# Reading a YncE-Family Surface, One Swap at a Time

The target here is a YncE family protein from *Pseudomonas*, and the sequence shown may be only one domain of it. The binder is a minibinder of 64 residues: one strand followed by two helices.

Target sequence: MEGVASDGRYLYAAEDRDLDGRILRYDPETGGLTVLREGLQRSEGVAACPDGSVFYTEKKRGHVMRLHEGAEDEVVLNGLNAPSFLLCDSEGLWITEDSTHNARALLLPPDGPLQVIVRRLRSAQSLLPIGPGRYLLAEQGRDRILEIERQKSEL

Starting design: MVKIKVVKKSKELLKIIKKKKKEFIEVFEKKVSEEFKKILKKPYKKMVRQFDMMIKLLEELEEQ

Backbone model:
């Protein structure tokens, strides 16, 4: 999902602000809130992956970042076109681009390389899983929904 | 192999999305304290808007 993600233990939230956005972690067991990152530029997406990795976007910088608590974050992808929404599952990290032209839906598997799943979109929004290997993608710029189906077992 | 198609009229998908929206709202309302609901309000609203966009688009297809 986007903006808010869960790893089964914590909730993570991305605050979308021009210059001082944050990544927040909420502990529903204690009610505690931790500010994991500050000073972000249009972070609209955060995702928690099955392996415990946490990723977030910075739309204005064209980056997807991997969070390293207590250390410097890693720039995982750069040069993206308004990267906004993230979803992570067993397939890997999904990224959608919110640019008005030539936006994409991308998949970064755990071991790479980056895959371009859909091209030439207009303002791709969130990706919603609806079953094994099945996703819906809202394309705001065309007022339509796409269904993406991946068949994992083909050689 | 990846298959991509434009979604057509589908009462099944509309039901699925509405259920997922309801489940998200219930988890957030149940597990997040009232104090932190205010702090998380904006990210929460953005996620709800994503569900509502999909629901609106599917409902418009049902009206055709």
């Amino acid at each position: 999902m986007e903006g808010v993600a869960s790893d089964g233990r914590y909730l993570y939230a991305a605050e979308d602000r021009d210059l001082d956005g944050r990544i927040l972690r909420y502990d529903p067991e204690t009610g505690g809130l931790t500010v994991l990152r500050e000073g972000l530029q249009r972070s609209e997406g955060v995702a928690a992956c099955p392996d415990g990795s946490v990723f977030y976007t910075e739309k204005k910088r064209g980056h997807v970042m991997r969070l390293h608590e207590g250390a410097e974050d890693e720039v995982v992808l750069n040069g993206l076109n308004a990267p906004s929404f993230l979803l992570c599952d067993s397939e890997g990290l999904w990224i959608t681009e919110d640019s008005t032209h030539n936006a994409r839906a991308l998949l970064l598997p755990p071991d790479g390389p980056l895959q371009v799943i859909v091209r030439r979109l207009r303002s791709a929004q969130s990706l919603l899983p609806i079953g094994p290997g099945r996703y819906l993608l809202a394309e705001q710029g065309r007022d339509r929904i796409l269904e993406i189906e991946r068949q994992k077992s083909e050689l | 192999m990846v298959k991509i198609k434009v979604v057509k009229k589908s009462k099944e998908l509309l039901k699925i999305i509405k259920k997922k929206k309801k489940e998200f709202i219930e988890v957030f309302e149940k597990k997040v304290s009232e104090e932190f609901k205010k702090i998380l309000k904006k990210p929460y609203k953005k996620m709800v808007r994503q569900f509502d966009m999909m629901i609106k688009l599917l409902e418009e297809l049902e009206e055709q």

Everything below, from the structures to the effects on binding, is computed by a model; nothing has been measured in a lab.

In the starting model, the binder's strand 1 lies along a target strand. Backbone hydrogen bonds link binder residues Met1, Lys3, Lys5 and Val7 to target residues Gln151, Glu149, Glu147 and Ile145. Helix 1 sets Leu13, Ile16, Ile17 and Lys20 against a mostly oily patch that includes the target's Leu128, Ile130 and Leu136. Helix 2 runs across a more mixed surface. Its Phe36, Ile39 and Leu40 sit near the target's Tyr26 and Leu33, Lys46 faces the acidic Asp16 and Glu44, and Met54, Leu57 and Leu58 reach Ile145.

Each mutant is built on the working design, meaning the best design so far, and is compared with it.

## M1H

This swap puts histidine in place of methionine at the start of the binder's strand 1. The modelled interaction stays about the same, so the working design is unchanged. Met1 meets the target through a backbone hydrogen bond to Gln151, and His1 keeps it. That probably explains the small effect: the side chain has no listed contact of its own, before or after.

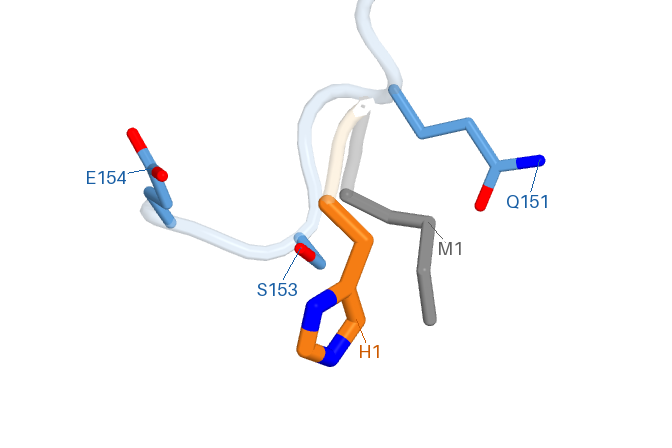
M1H at the start of the binder's strand, near target residues Gln151, Ser153 and Glu154; the old side chain is gray, the new one orange and the target blue. Here and below, any dashes link polar atoms that lie close in one sampled model; only those that persist from model to model count as bonds in the text.

## I4V and P43L

Two swaps come together: isoleucine to valine in strand 1, and proline to leucine in helix 2. The pair is predicted to be tolerated, with no real change, and is not carried forward. Ile4 sits against the target's Val118 and Leu146; Val4 keeps Val118 and meets Ile148 instead of Leu146. Pro43 rests on Ala13, while Leu43 reaches Gly3 and Val4. Both positions stay nonpolar against nonpolar neighbors, which fits the flat result.

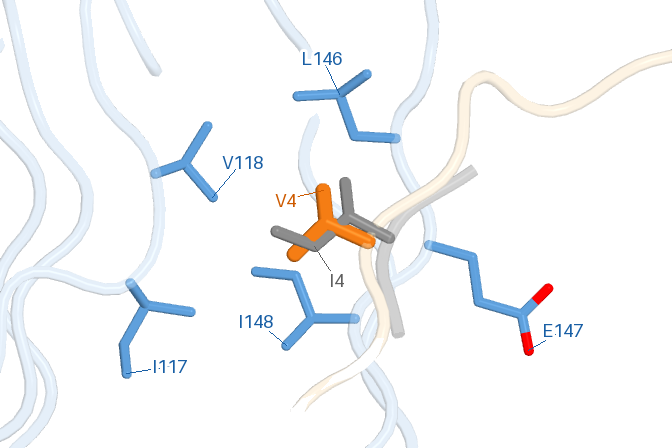
I4V in strand 1, facing target residues Val118, Leu146 and Ile148.

## K20F and P43T

Here lysine becomes phenylalanine in helix 1, and proline 43 becomes threonine. The modelled interaction gets weaker, and the working design stays as it was. Lys20 lies against the target's Leu128 and also hydrogen-bonds to the backbone of Pro129. Phe20 covers Leu128 and Ile130 but cannot make that bond. Thr43, for its part, gains a hydrogen bond to the backbone of Ala14. The lost polar contact at position 20 may be part of the cost, but the two swaps are not separated here.

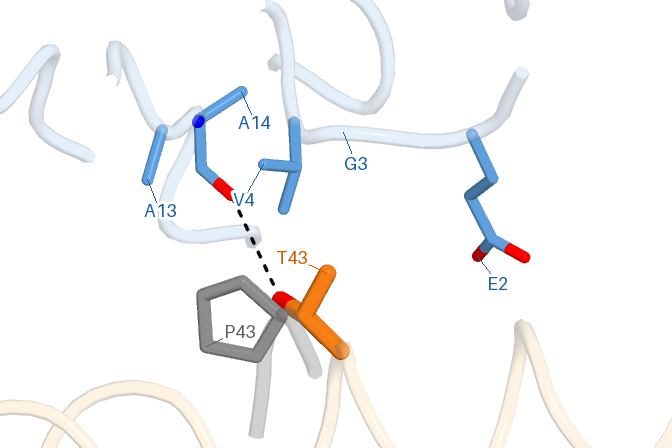
P43T in helix 2, beside target residues Gly3, Ala13 and Ala14.

## M1N and V2T

This mutant changes the first two residues of strand 1, methionine to asparagine and valine to threonine. Little changes in the prediction, and neither swap is kept. Asn1 preserves the backbone bond to Gln151. Val2 touches the target's Ile117 and Arg150; Thr2 gives up Ile117 but hydrogen-bonds to Arg150. A polar contact gained for an oily one lost is a plausible reason for the balance.

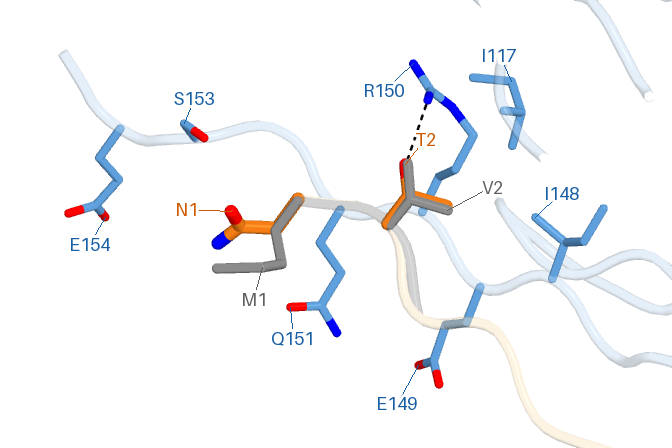
V2T and M1N at the start of strand 1, near target residues Ile117, Arg150 and Gln151.

## V32L and Y44I

Valine becomes leucine in the loop between the helices, and tyrosine becomes isoleucine in helix 2. The pair is predicted to be neutral, so the working design stands. Leu32 rests on the target's Tyr26 just as Val32 does. Tyr44 only grazes Val4, and Ile44 has no lasting contact with the target. With one contact preserved and the other slight from the outset, there is probably little to gain or lose.

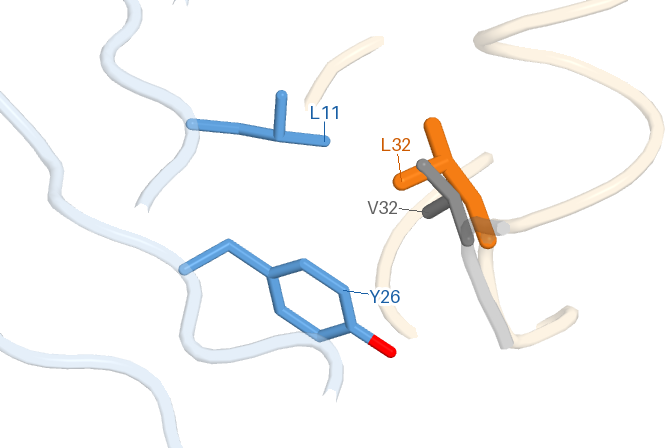
V32L in the loop between the helices, against target residue Tyr26.

## Q50D

In the middle of helix 2, glutamine gives way to aspartate. The model sees no meaningful difference, and Gln50 stays. Gln50 hydrogen-bonds to the side of Gln125 and to Ser126, including the latter's backbone, and also lies against Glu2. Asp50 keeps both kinds of bond to Ser126 but loses Gln125, and its negative charge now sits near the target's Glu2. The surviving Ser126 bonds may offset that unfavorable pairing.

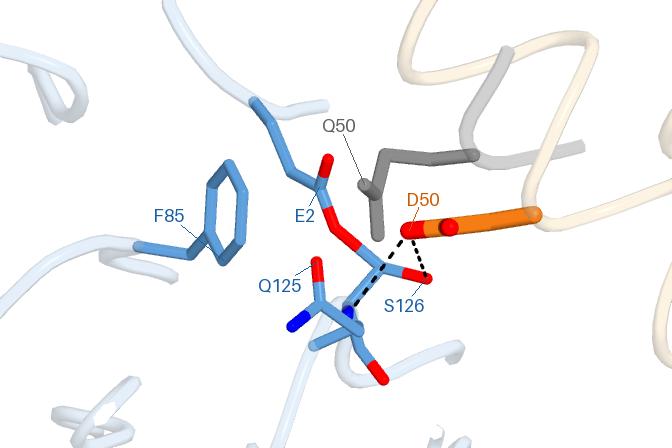
Q50D in helix 2, near target residues Glu2, Gln125 and Ser126.

## L40V and P43K

Both swaps are in helix 2: leucine to valine, and proline to lysine. Together they are predicted to be tolerated, without improving on the working design. Leu40 covers the target's Tyr26, whereas the smaller Val40 makes only slight contact with Ala13. Lys43 adds hydrogen bonds to the backbones of Ala14 and Glu44, but Lys46 loses its salt bridge with Asp16. Gains and losses appear to cancel, though the pair cannot show what each swap contributes.

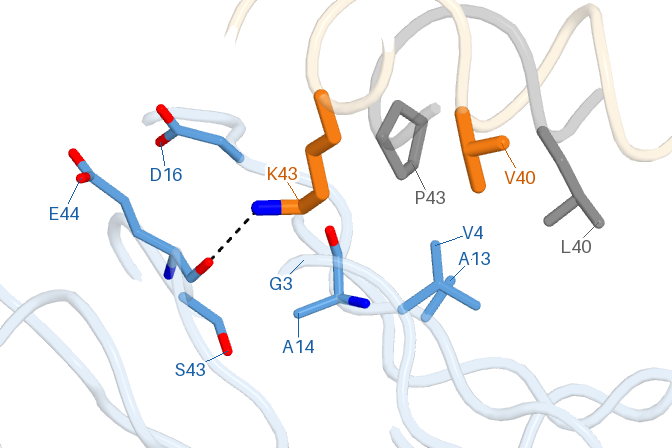
P43K and L40V in helix 2, near target residues Ala13, Ala14 and Glu44.

## K5A

In strand 1, lysine is cut back to alanine. The modelled interaction barely moves, and Lys5 remains. Lys5 pairs with the target's Glu147 through the backbone and also lays its side chain against that residue. Ala5 loses the side-chain contact but keeps the backbone bond, which seems to be enough here.

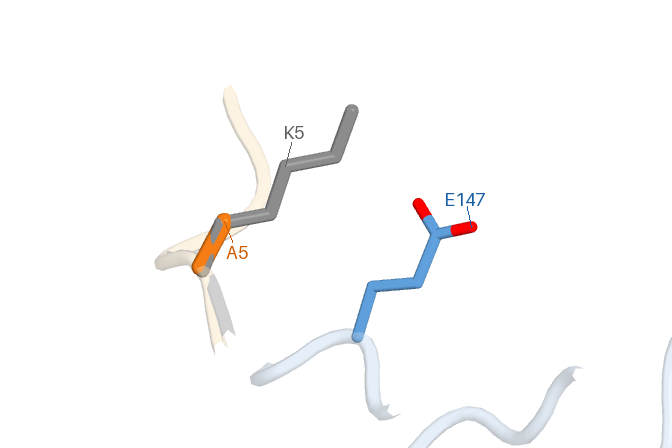
K5A in strand 1, opposite target residue Glu147.

## F36R

Near the start of helix 2, phenylalanine is replaced by arginine. This swap is predicted to be advantageous, and Arg36 joins the working design. Phe36 packs against the target's Tyr26, Gly31 and Leu33. Arg36 still covers Tyr26 and Leu33, and its side chain adds a hydrogen bond to the backbone of Gly31. Since this is the only swap, the gain belongs to it. A likely reason is that arginine is long enough to keep the oily contacts while supplying a polar one that phenylalanine cannot.

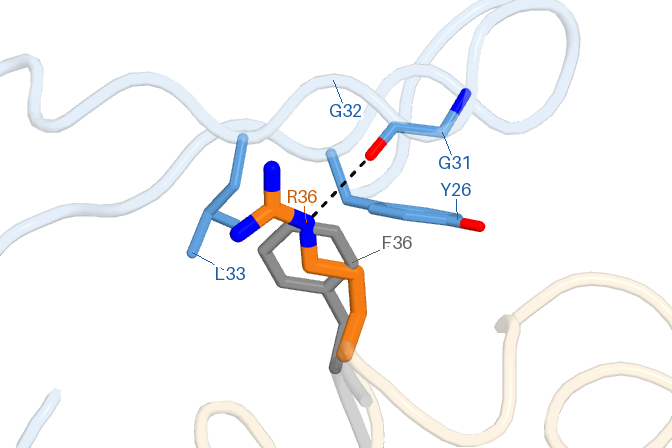
F36R in helix 2, among target residues Tyr26, Gly31 and Leu33.

## K5N

Position 5 in strand 1 changes again, this time from lysine to asparagine. The prediction is level with the working design, which keeps its lysine. As with alanine, the side chain's contact with Glu147 goes and the backbone bond to it stays. A polar side chain does no better than a tiny one, which suggests that the backbone does most of the work at this spot.

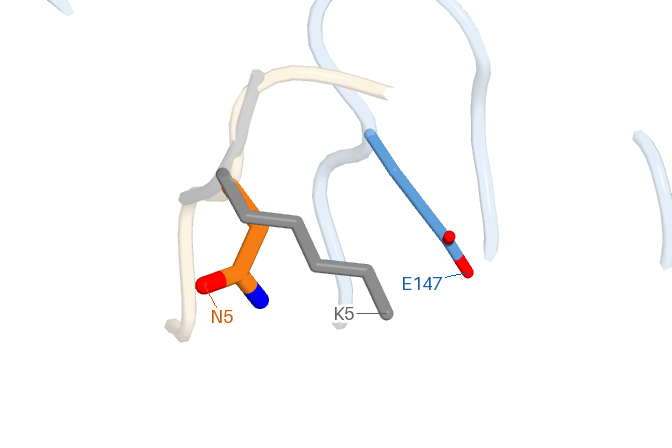
K5N in strand 1, opposite target residue Glu147.

## V7M and I16E

Valine becomes methionine just after strand 1, and isoleucine becomes glutamate in helix 1. The combination is predicted to be severely damaging, and it is dropped. Met7 keeps the backbone bond to the target's Ile145 and gains contact with Leu136, though it loses Leu146. Ile16 sits on Ile130; Glu16 has no steady contact at all. Lys20 also loses its bond to the backbone of Pro129. A charged side chain suits an oily neighbor poorly, so Glu16 is a reasonable suspect, but neither swap is tested alone.

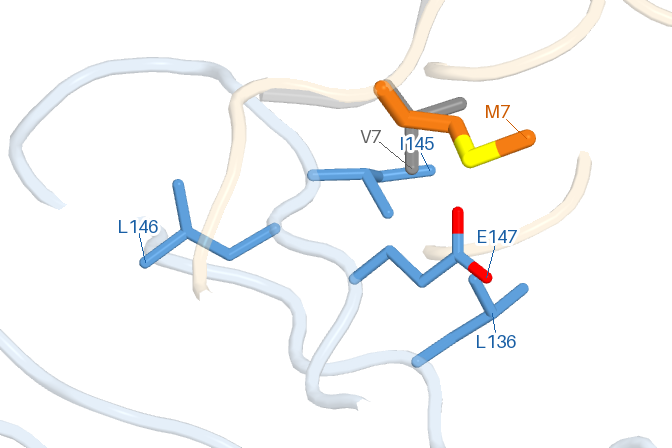
V7M at the end of strand 1, near target residues Leu136, Ile145 and Glu147.

## K46S

Lysine becomes serine in helix 2. The modelled interaction holds steady, and Lys46 is retained. Lys46 forms a salt bridge with the target's Asp16. Ser46 gives that up and hydrogen-bonds to the backbone of Glu2, while the neighboring Lys42 picks up a salt bridge with Glu2. That new charge pairing may compensate for the one that is lost.

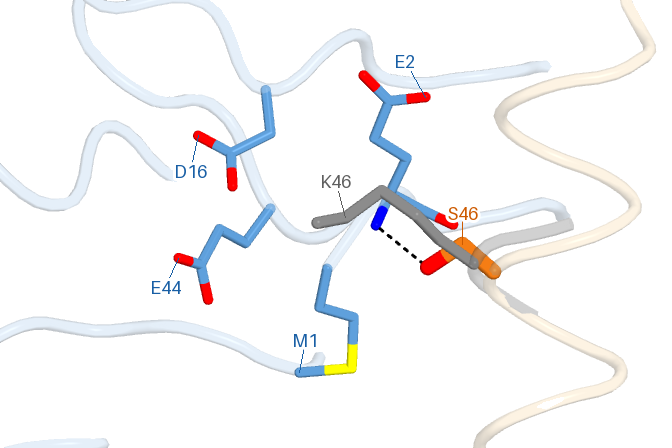
K46S in helix 2, between target residues Glu2 and Asp16.

## M53Q

Farther along helix 2, methionine is exchanged for glutamine. The result is a draw, and Met53 stays. Met53 packs against the target's Gln125. Gln53 hydrogen-bonds to Gln125 and Ser126 and touches Ala138, but the binder's Gln50 loses its bonds to Gln125 and to the backbone of Ser126. The two glutamines seem to share the same polar partners, so the net gain is small.

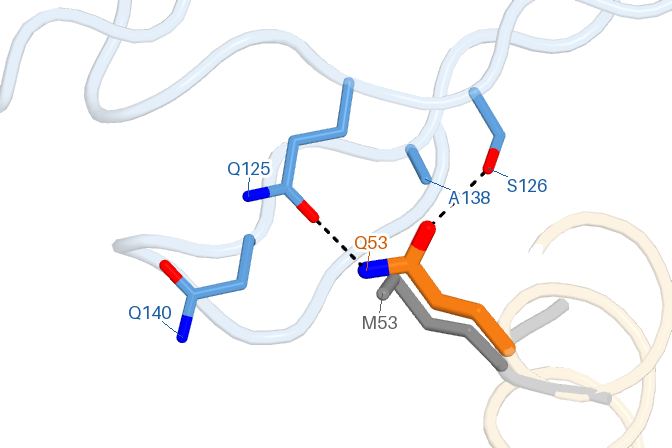
M53Q in helix 2, near target residues Gln125, Ser126 and Ala138.

## M1R and K31E

Arginine replaces methionine at position 1, and glutamate replaces lysine at the end of helix 1. The pair is predicted to be tolerated but is not adopted. Arg1 keeps the backbone bond to Gln151. Glu31 keeps both its backbone bond to the target's Tyr26 and its contact with Pro28. The listed contacts are identical before and after, in line with the flat outcome.

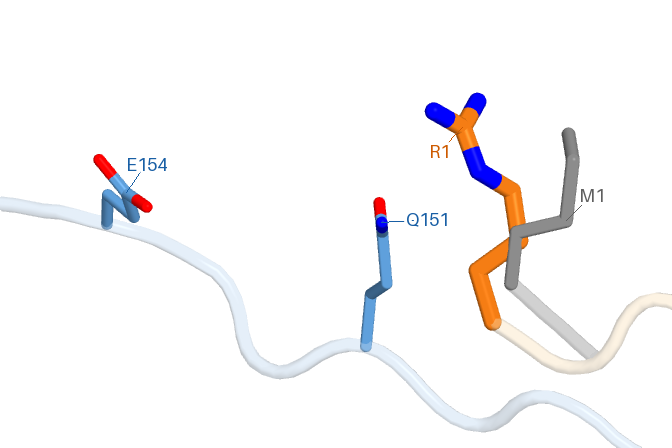
M1R at the start of strand 1, near target residues Gln151 and Glu154.

## K42Q and L57I

Both swaps are in helix 2: lysine to glutamine, and leucine to isoleucine near the far end. The modelled interaction gets stronger, and both enter the working design beside Arg36. Lys42 hardly meets the target's Asp16, while Gln42 rests against it and hydrogen-bonds to its backbone. Leu57 touches Asp143 and Ile145; Ile57 keeps both and adds Arg144. Either change could contribute, and the pair does not reveal how the benefit is divided.

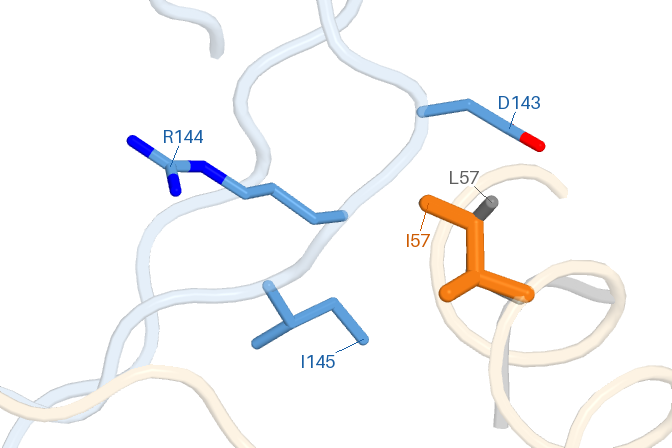
L57I near the end of helix 2, against target residues Asp143, Arg144 and Ile145.

## K5Q

Lysine 5 in strand 1 is now swapped for glutamine. No real change is predicted, and the lysine stays. Gln5 loses the side-chain contact with Glu147 and keeps the backbone bond, the same pattern seen with alanine and asparagine.

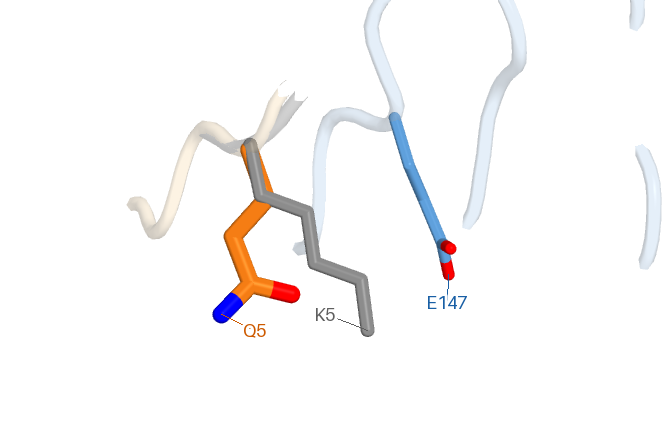
K5Q in strand 1, opposite target residue Glu147.

## V2T

Threonine returns at position 2 of strand 1, this time without a partner swap. It is predicted to be as good as valine, not better, so Val2 remains. Val2 packs on the target's Arg150; Thr2 does too, and adds a hydrogen bond to it. The contacts alone do not explain why the extra bond brings no gain.

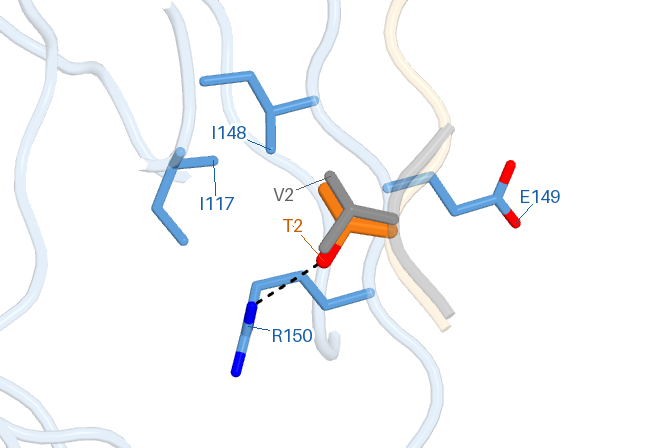
V2T in strand 1, beside target residue Arg150.

## M1H and K3S

Two strand 1 residues change: methionine to histidine, and lysine to serine. The modelled interaction is again about even, and the working design stands. His1 and Ser3 keep the backbone bonds to Gln151 and Glu149. Neither original side chain has a listed contact of its own, so little is lost.

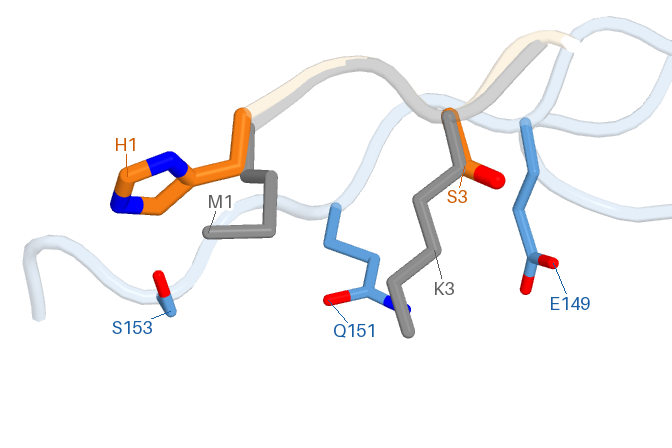
M1H and K3S in strand 1, near target residues Glu149 and Gln151.

## The final design

The best design overall carries F36R, K42Q and L57I. It is predicted to interact more strongly than the starting design, and the model is confident in how it sits.

Final design: MVKIKVVKKSKELLKIIKKKKKEFIEVFEKKVSEERKKILKQPYKKMVRQFDMMIKILEELEEQ

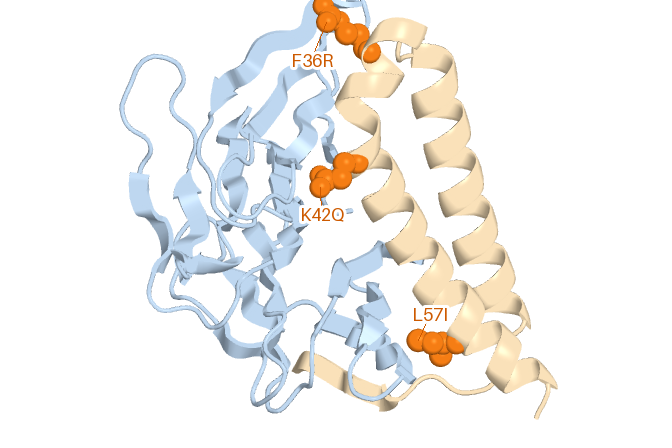
The whole final complex, with the target in pale blue, the binder in pale orange and the side chains that differ from the start as orange spheres.

## What this target wants from a binder

The predictions favor a strand that pairs, backbone to backbone, with target residues 145 to 151. Along it, the side chains at positions 1, 3 and 5 look replaceable: every swap tried there is neutral, alone or in a pair. Position 2 accepts valine or threonine, and position 4 appears to accept valine as well as isoleucine.

Helix 1 calls for oily side chains toward Leu128, Ile130 and Leu136, with Lys20 reaching the backbone of Pro129. The predictions advise against a negative charge at position 16 and against losing the polar contact at position 20, though both warnings come from paired swaps.

Helix 2 favors side chains that combine oily cover with a hydrogen bond. Arg36 is the clearest case, because it is tested alone. Gln42 and Ile57 are favored as a pair. Leucine and lysine at position 43 are tolerated in their pairs, while threonine appears only in a weaker one. Positions 46, 50 and 53 accept the polar swaps tried, provided that new contacts make up for old ones.

The target's Glu2, Asp16 and Glu44 make positive or neutral polar groups a sensible choice nearby. Asp50 shows that a negative charge can be tolerated there, but it brings no predicted benefit. The broader lesson is to count what a swap gives up as well as what it gains, since a new hydrogen bond often leaves the prediction where it was.